Interviewer: What surface does this nanobody cover on its target, the transposase InsH N-terminal domain-containing protein from Eubacteriales?

Designer: A mostly helical patch, rich in hydrophobic side chains, with some polar and charged ones. All structures and outcomes here are model predictions, untested by experiment.

Interviewer: The target sequence is MSFVPNDVNNEQLSLFDSFTGLTEREQRVLSKSWAKPFAEIIFPAIDETPFAALYSIKSSRPNTPVNVLVGASVLQQLTNQSDDEINESLLFDIRYQYALHTTSFQEQPLSDRSLGRFRARCNAYYDETGVDLLHDAVMSLL

The starting nanobody, numbered sequentially along its chain, is QVQLVESGGGLVQPGRSLRLSCAASGYDISIFKMAWYRQAPGKQRELVASINSTGRTNYADSVKGRFTISRDNGKNTVYLQMNSLKPEDTAVYYCNVEIIDYWGQGTQVTVSS

Co-folded model of the target and the binder:
């Protein structure tokens, strides 16, 4: 069995999915948007493996999955949005949620500080090694 | 599915101009990087020009200063303005959505006396 039972005190909260709650018309409009090919081709192509180096000995794990952080950075580059703008888009725009595979999350995973902390961690790694993990990951997808 | 349809190719004399269009249907492509490639007979396909969603462009050295890529997101269309055409520009020109690797059928450009 690949799933975990829900909290005994809450009904179905862990089964929320904002895409399946859309009407058929809304699903069709979303499926014609840029979010569809992003979700199906770009997001799955994100390689999280190089980022393991950021979270080695004595490093904290990110609260947000690395593929979502990288995917948001790709979207940010594609759309020329600020951190605040991309955070609002993920919170309120189902196209962004669909593109980043977050329609099933109870809460959207990007906080105000998530991208900034992630970049700071990548910058520290660059200062030590000369390797720009985020730039390389984003540019390899662009 | 995205469908890309190129148009605007033809036979022209050296030194003349052509404008290629690439119309996309099926998906909104406004956030994606778009590119023109070309392939001459017996040669490998090569990048000609690219343009990202914010209008930043990149060009092959062989076409810099002569070709201009542009996009109109309201029409879901990308253009290639080709000035000062040379016989070496003779090729099939293809439109491409780079990050998701969708391609058009191509349009022939022939530059000949």
């Amino acid at each position: 069995m690949s799933f975990v039972p829900n909290d005994v005190n809450n009904e179905q909260l862990s089964l929320f999915d904002s895409f399946t709650g859309l009407t058929e018309r809304e699903q069709r409009v979303l499926s014609k948007s840029w979010a569809k090919p992003f979700a199906e081709i770009i997001f799955p192509a994100i390689d999280e493996t190089p980022f393991a180096a950021l979270y080695s000995i004595k490093s904290s794990r990110p609260n947000t999955p690395v593929n979502v952080l990288v995917g948001a950075s790709v979207l940010q580059q594609l759309t020329n949005q600020s951190d605040d703008e991309i955070n609002e888009s993920l919170l309120f725009d189902i196209r962004y949620q669909y593109a980043l595979h977050t329609t099933s999350f109870q809460e959207q995973p990007l906080s105000d500080r998530s991208l900034g902390r992630f970049r700071a961690r990548c910058n520290a790694y660059y200062d030590e090694t000369g390797v720009d993990l985020l730039h390389d990951a984003v540019m390899s997808l662009l | 599915q995205v469908q890309l349809v190129e148009s605007g190719g033809g036979l022209v004399q050296p030194g003349r101009s052509l404008r290629l269009s690439c119309a996309a249907s099926g998906y909104d492509i406004s956030i994606f990087k778009m590119a023109w490639y070309r392939q001459a007979p017996g040669k490998q396909r090569e990048l000609v020009a690219s343009i990202n969603s914010t209008g930043r462009t990149n060009y092959a050295d062989s076409v810099k200063g002569r070709f201009t890529i542009s996009r109109d997101n309201g029409k879901n269309t990308v253009y290639l303005q080709m000035n000062s055409l040379k016989p070496e520009d003779t090729a099939v020109y293809y439109c491409n959505v780079e990050i998701i690797d969708y391609w058009g059928q191509g349009t022939q450009v022939t530059v000949s006396s």

What do Y27Q and D28L do together?

Designer: Predicted binding is much weaker. In the starting design, binder Tyr27 rests against target Ser31, Lys32, Lys36 and Pro37, while Asp28 makes a backbone hydrogen bond with target Lys32. The mutant cannot be placed reliably. Losing the broad ring may matter, but both CDR1 positions change at once. The start remains our working design.

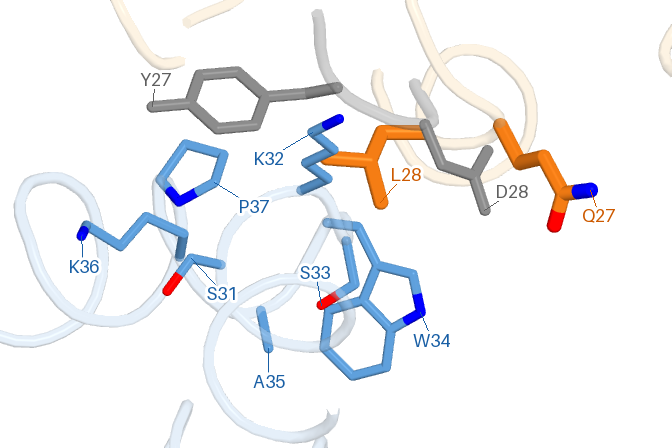
Y27Q and D28L overlaid on the starting pose near target Ser31 to Pro37, with old side chains gray, new ones orange and target residues blue. Each close-up shows one of several predicted models, with close polar atoms joined by dashes; the text goes by what most predictions agree on, which may be fewer bonds.

Interviewer: And S53W?

Designer: Predicted affinity falls sharply. Ser53, in CDR2, hydrogen-bonds to the backbone of target Leu78, and with tryptophan no dependable pose emerges. Such a close approach probably leaves little room for a large ring.

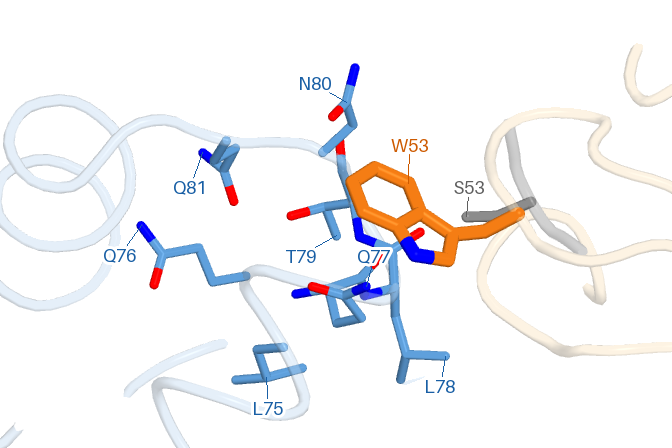
S53W overlaid on the starting pose beside target Leu75 to Gln81.

Interviewer: What about D28S with D101N?

Designer: Predicted binding is stronger, and this becomes the working design. Ser28 keeps the backbone bond to target Lys32 and the contact with Ser33. Position 101, in CDR3, has no steady target contact either way, and binder Ile99 loses target Leu141. These contacts don't explain the gain. Both substitutions remove a negative charge, but neither can be credited alone.

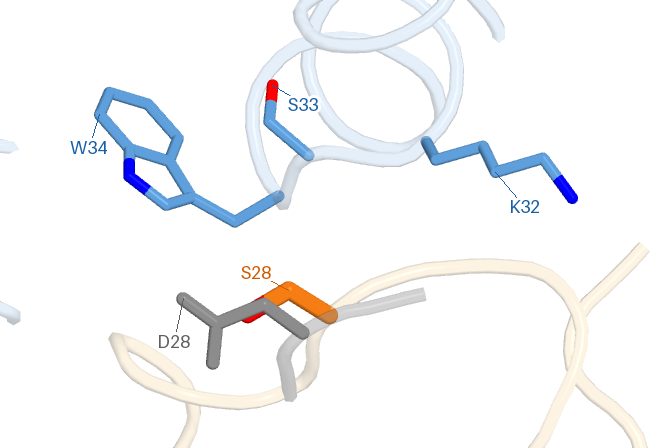
D28S beside target Lys32, Ser33 and Trp34.

Interviewer: How do T54Y, N58D and I100L fare?

Designer: They raise predicted affinity, and all three carry forward. Thr54 only grazes target Thr79 and Asn80, whereas Tyr54 lies against both. Ile100 in the working design touches target Ile41 and Ile42; leucine reaches Pro37 too. Position 58 makes no stable contact before or after. Fuller packing at either site could account for the gain.

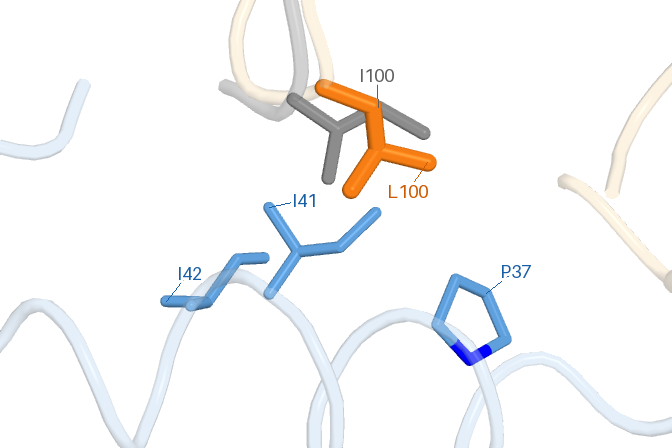
I100L with target Pro37, Ile41 and Ile42.

Interviewer: What happens with K33N and Y54D?

Designer: This mutant has far lower predicted affinity. Asp54 hydrogen-bonds to target Asn80 but gives up the ring's packing against Thr79 and Asn80. Binder position 33 has no steady contact in either form. I suspect one polar bond poorly replaces that surface, though the added negative charge or lost lysine could contribute.

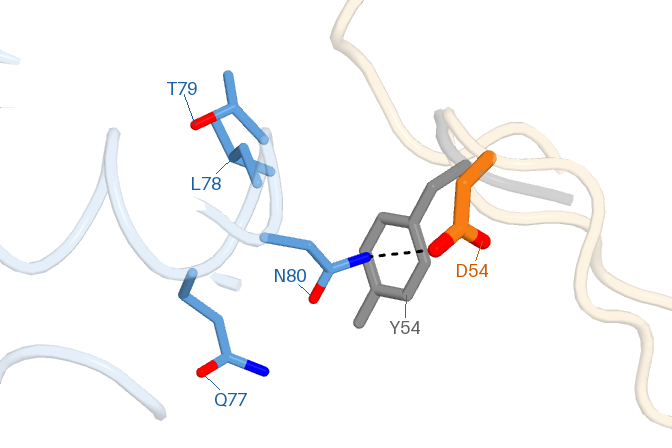
Y54D near target Gln77 to Asn80.

Interviewer: Take I31R, Y54F and Y102N.

Designer: Predicted binding is far weaker, with no trustworthy pose. In the working design, Ile31 touches target Trp34 and Thr79, and Tyr102 touches target Ile41. Arginine and asparagine bring polar groups to those largely hydrophobic contacts, while Phe54 drops a hydroxyl. Any of them could contribute.

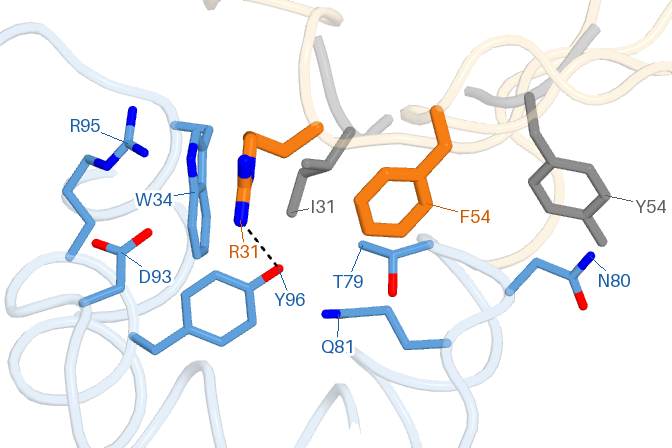
I31R and Y54F with nearby target residues, including Trp34, Thr79 and Asn80.

Interviewer: And Y27L paired with S53A?

Designer: The pair greatly lowers predicted affinity, and the binder's position becomes uncertain. Leucine offers less surface than Tyr27 spreads from target Ser31 to Pro37, and alanine lacks a hydroxyl to bond with target Leu78. This mutant can't separate those effects.

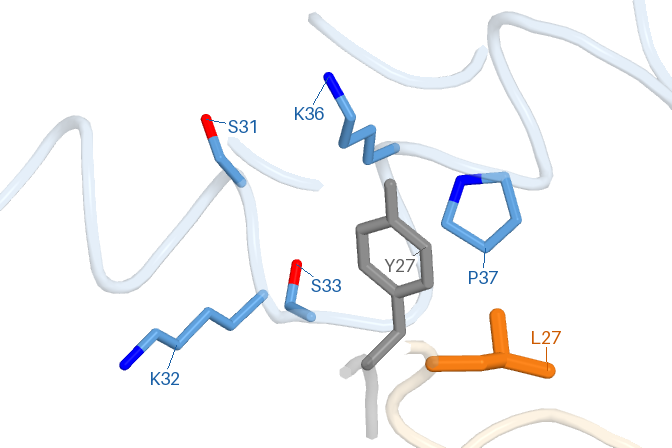
Y27L near target Ser31, Lys32, Lys36 and Pro37.

Interviewer: What comes of S53N and Y54L?

Designer: Much weaker predicted binding. Asn53 preserves the hydrogen bond to the target's Leu78 backbone, but Leu54 touches only Asn80, losing Thr79. A branched side chain may cover this spot less well than a flat ring, or asparagine may fit less comfortably than serine.

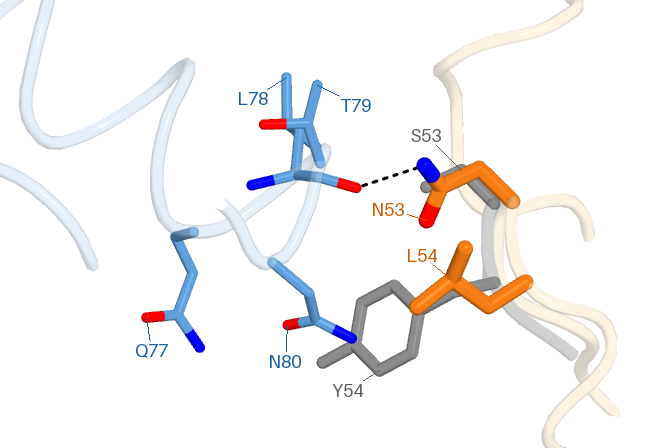
S53N and Y54L beside target Gln77 to Asn80.

Interviewer: What does F32Y do?

Designer: It makes predicted binding stronger and joins the working design. Phe32, in CDR1, contacts target Trp34, Pro37, Ile42 and Leu78. Tyrosine keeps all but Ile42 and adds hydrogen bonds to the backbone of Trp34 and Phe38. The added hydroxyl apparently finds polar partners within a hydrophobic site while the ring goes on packing.

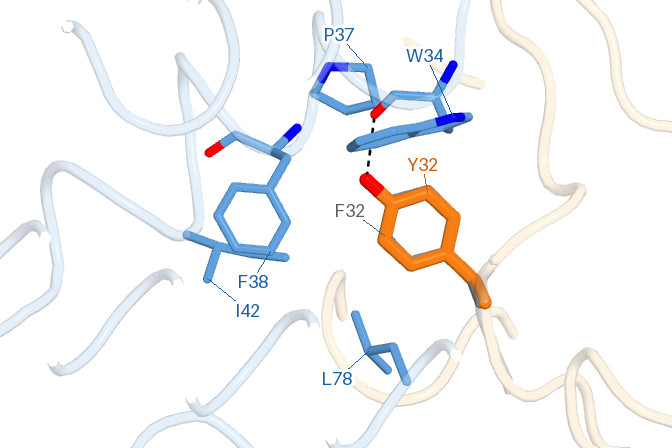
F32Y among target Trp34, Pro37, Phe38, Ile42 and Leu78.

Interviewer: How about K33V with Y102F?

Designer: Predicted affinity is essentially unchanged, so the working design stays. Binder position 33 still has no steady contact, and Phe102 meets target Ile41 as tyrosine does. Neither the lysine nor that hydroxyl seems essential, which points toward Y54D in the earlier mutant containing K33N.

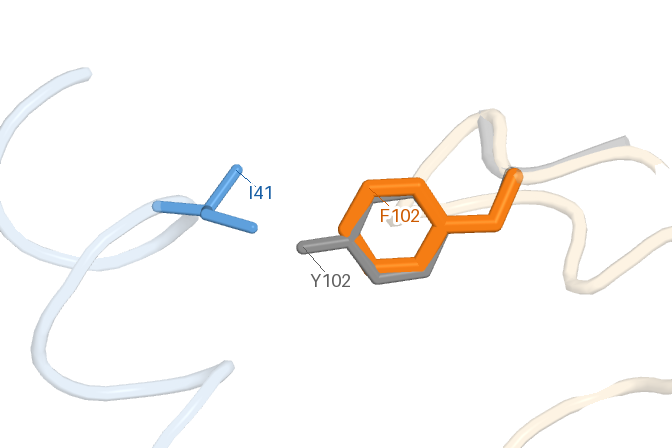
Y102F beside target Ile41.

Interviewer: What follows from I31F, Y54H and I99A?

Designer: A steep drop in predicted affinity, without a credible pose. Phe31 adds bulk where isoleucine meets target Trp34 and Thr79, His54 offers a smaller ring to Thr79 and Asn80, and Ala99 trims a side chain that reaches target Ile42 and Leu142. Crowding and lost packing are both plausible.

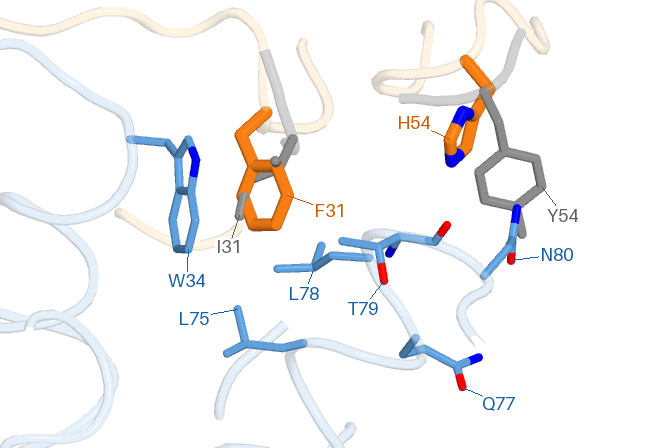
I31F and Y54H near target Trp34, Leu78, Thr79 and Asn80.

Interviewer: And I29F?

Designer: Predicted binding weakens greatly, and the placement is unreliable. Binder Ile29 has no steady target contact, so the contacts offer no explanation. Perhaps it supports CDR1 from within and a ring distorts the loop.

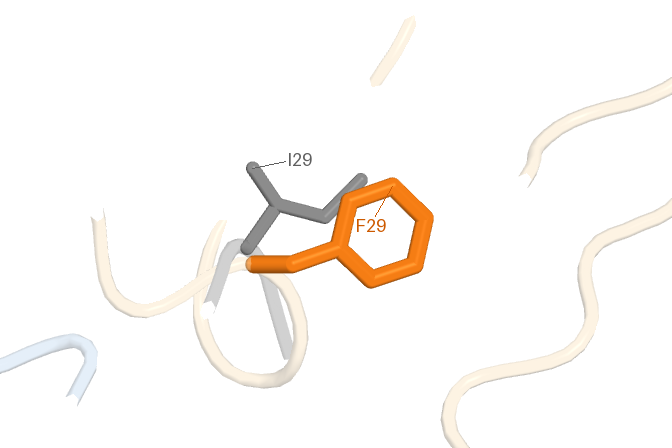
I29F overlaid on the working design's pose, with no target residue near enough to draw.

Interviewer: What about L100Y?

Designer: Predicted affinity is much lower. Leu100 nestles against target Pro37, Ile41 and Ile42, while the tyrosine mutant finds no convincing pose. This nonpolar site accommodates isoleucine and leucine, so tyrosine is probably too long or too polar.

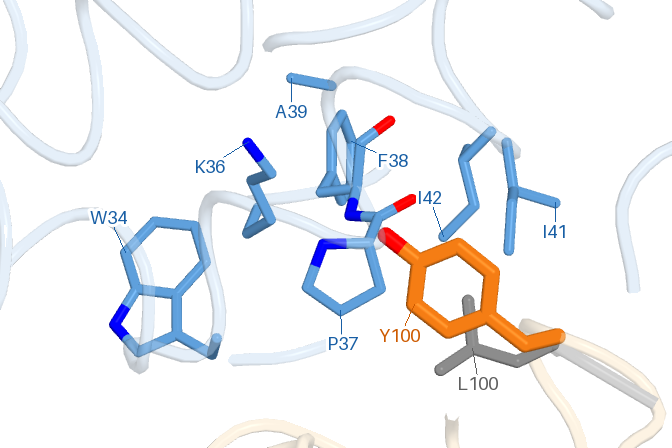
L100Y overlaid on the working design's pose near target Pro37, Ile41 and Ile42.

Interviewer: Suppose I31W and Y32I accompany L100Y.

Designer: Predicted binding is far weaker than the working design's, and the pose is unresolved. Trp31 adds bulk by target Trp34 and Thr79, and Ile32 lacks the hydroxyl for bonding to Trp34 and Phe38. Since L100Y is so costly alone, the other two can't be judged separately.

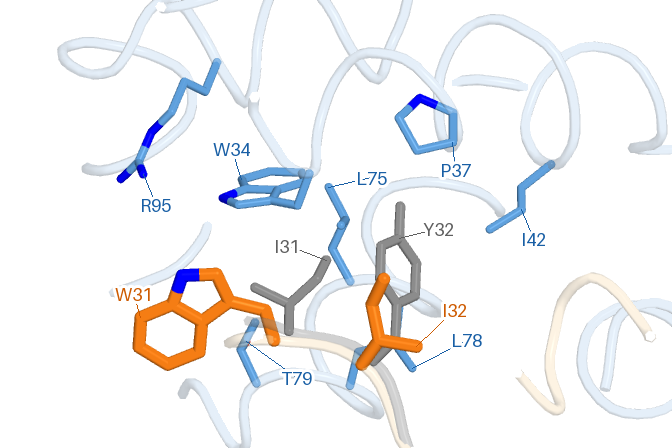
I31W and Y32I overlaid on the working design's pose near target Trp34, Pro37, Leu78 and Thr79.

Interviewer: And Y27L alone?

Designer: It cuts predicted affinity heavily. Leucine retains target Pro37 but loses Ser31, Lys32 and Lys36, and binder Tyr32 also loses target Leu78. Tyrosine's broad ring likely covers the lysines' hydrocarbon stretches and helps seat CDR1. This substitution could by itself explain the earlier result with S53A.

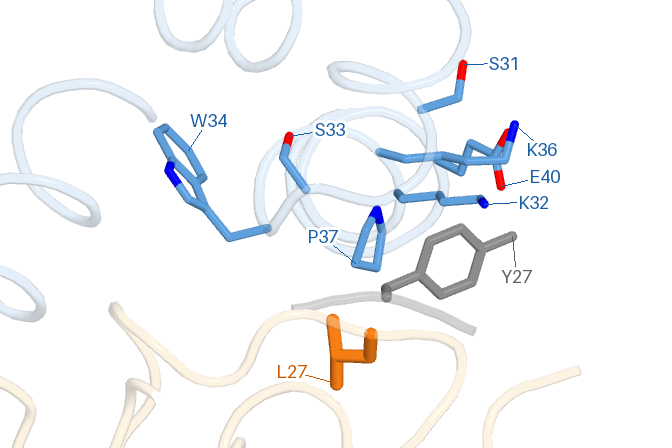
Y27L beside target Ser31, Lys32, Lys36 and Pro37.

Interviewer: Which design comes out best?

Designer: The one carrying D28S, F32Y, T54Y, N58D, I100L and D101N. Its predicted binding is much stronger than the start's, with a confidently modelled interface.

Its sequence is QVQLVESGGGLVQPGRSLRLSCAASGYSISIYKMAWYRQAPGKQRELVASINSYGRTDYADSVKGRFTISRDNGKNTVYLQMNSLKPEDTAVYYCNVEILNYWGQGTQVTVSS

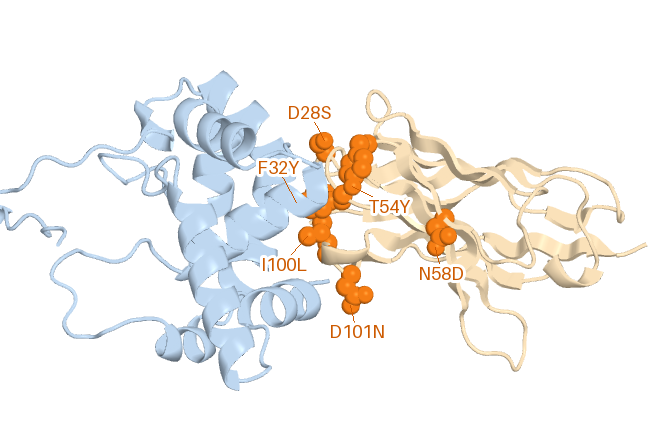
The final complex, with the target pale blue, the binder pale orange and side chains differing from the start as orange spheres.

Interviewer: So what does this target want from a binder?

Designer: The predictions favor tyrosine at binder position 27, spanning target Ser31, Lys32, Lys36 and Pro37, and at 32, combining packing with backbone hydrogen bonds. Position 28 contributes a backbone bond to target Lys32. In CDR2, they favor a small hydrogen-bonding residue at 53, facing target Leu78, and tyrosine at 54, over Thr79 and Asn80, though that tyrosine is never changed alone.

Branched aliphatic residues suit 31, by target Trp34 and Thr79, and 99 and 100, over the hydrophobic patch around Ile42. Either tyrosine or phenylalanine serves at 102, against target Ile41. The predictions argue against shrinking Tyr27 or introducing large rings at 29, 53 or 100 and, less certainly, against enlarging Ile31 or replacing Tyr54.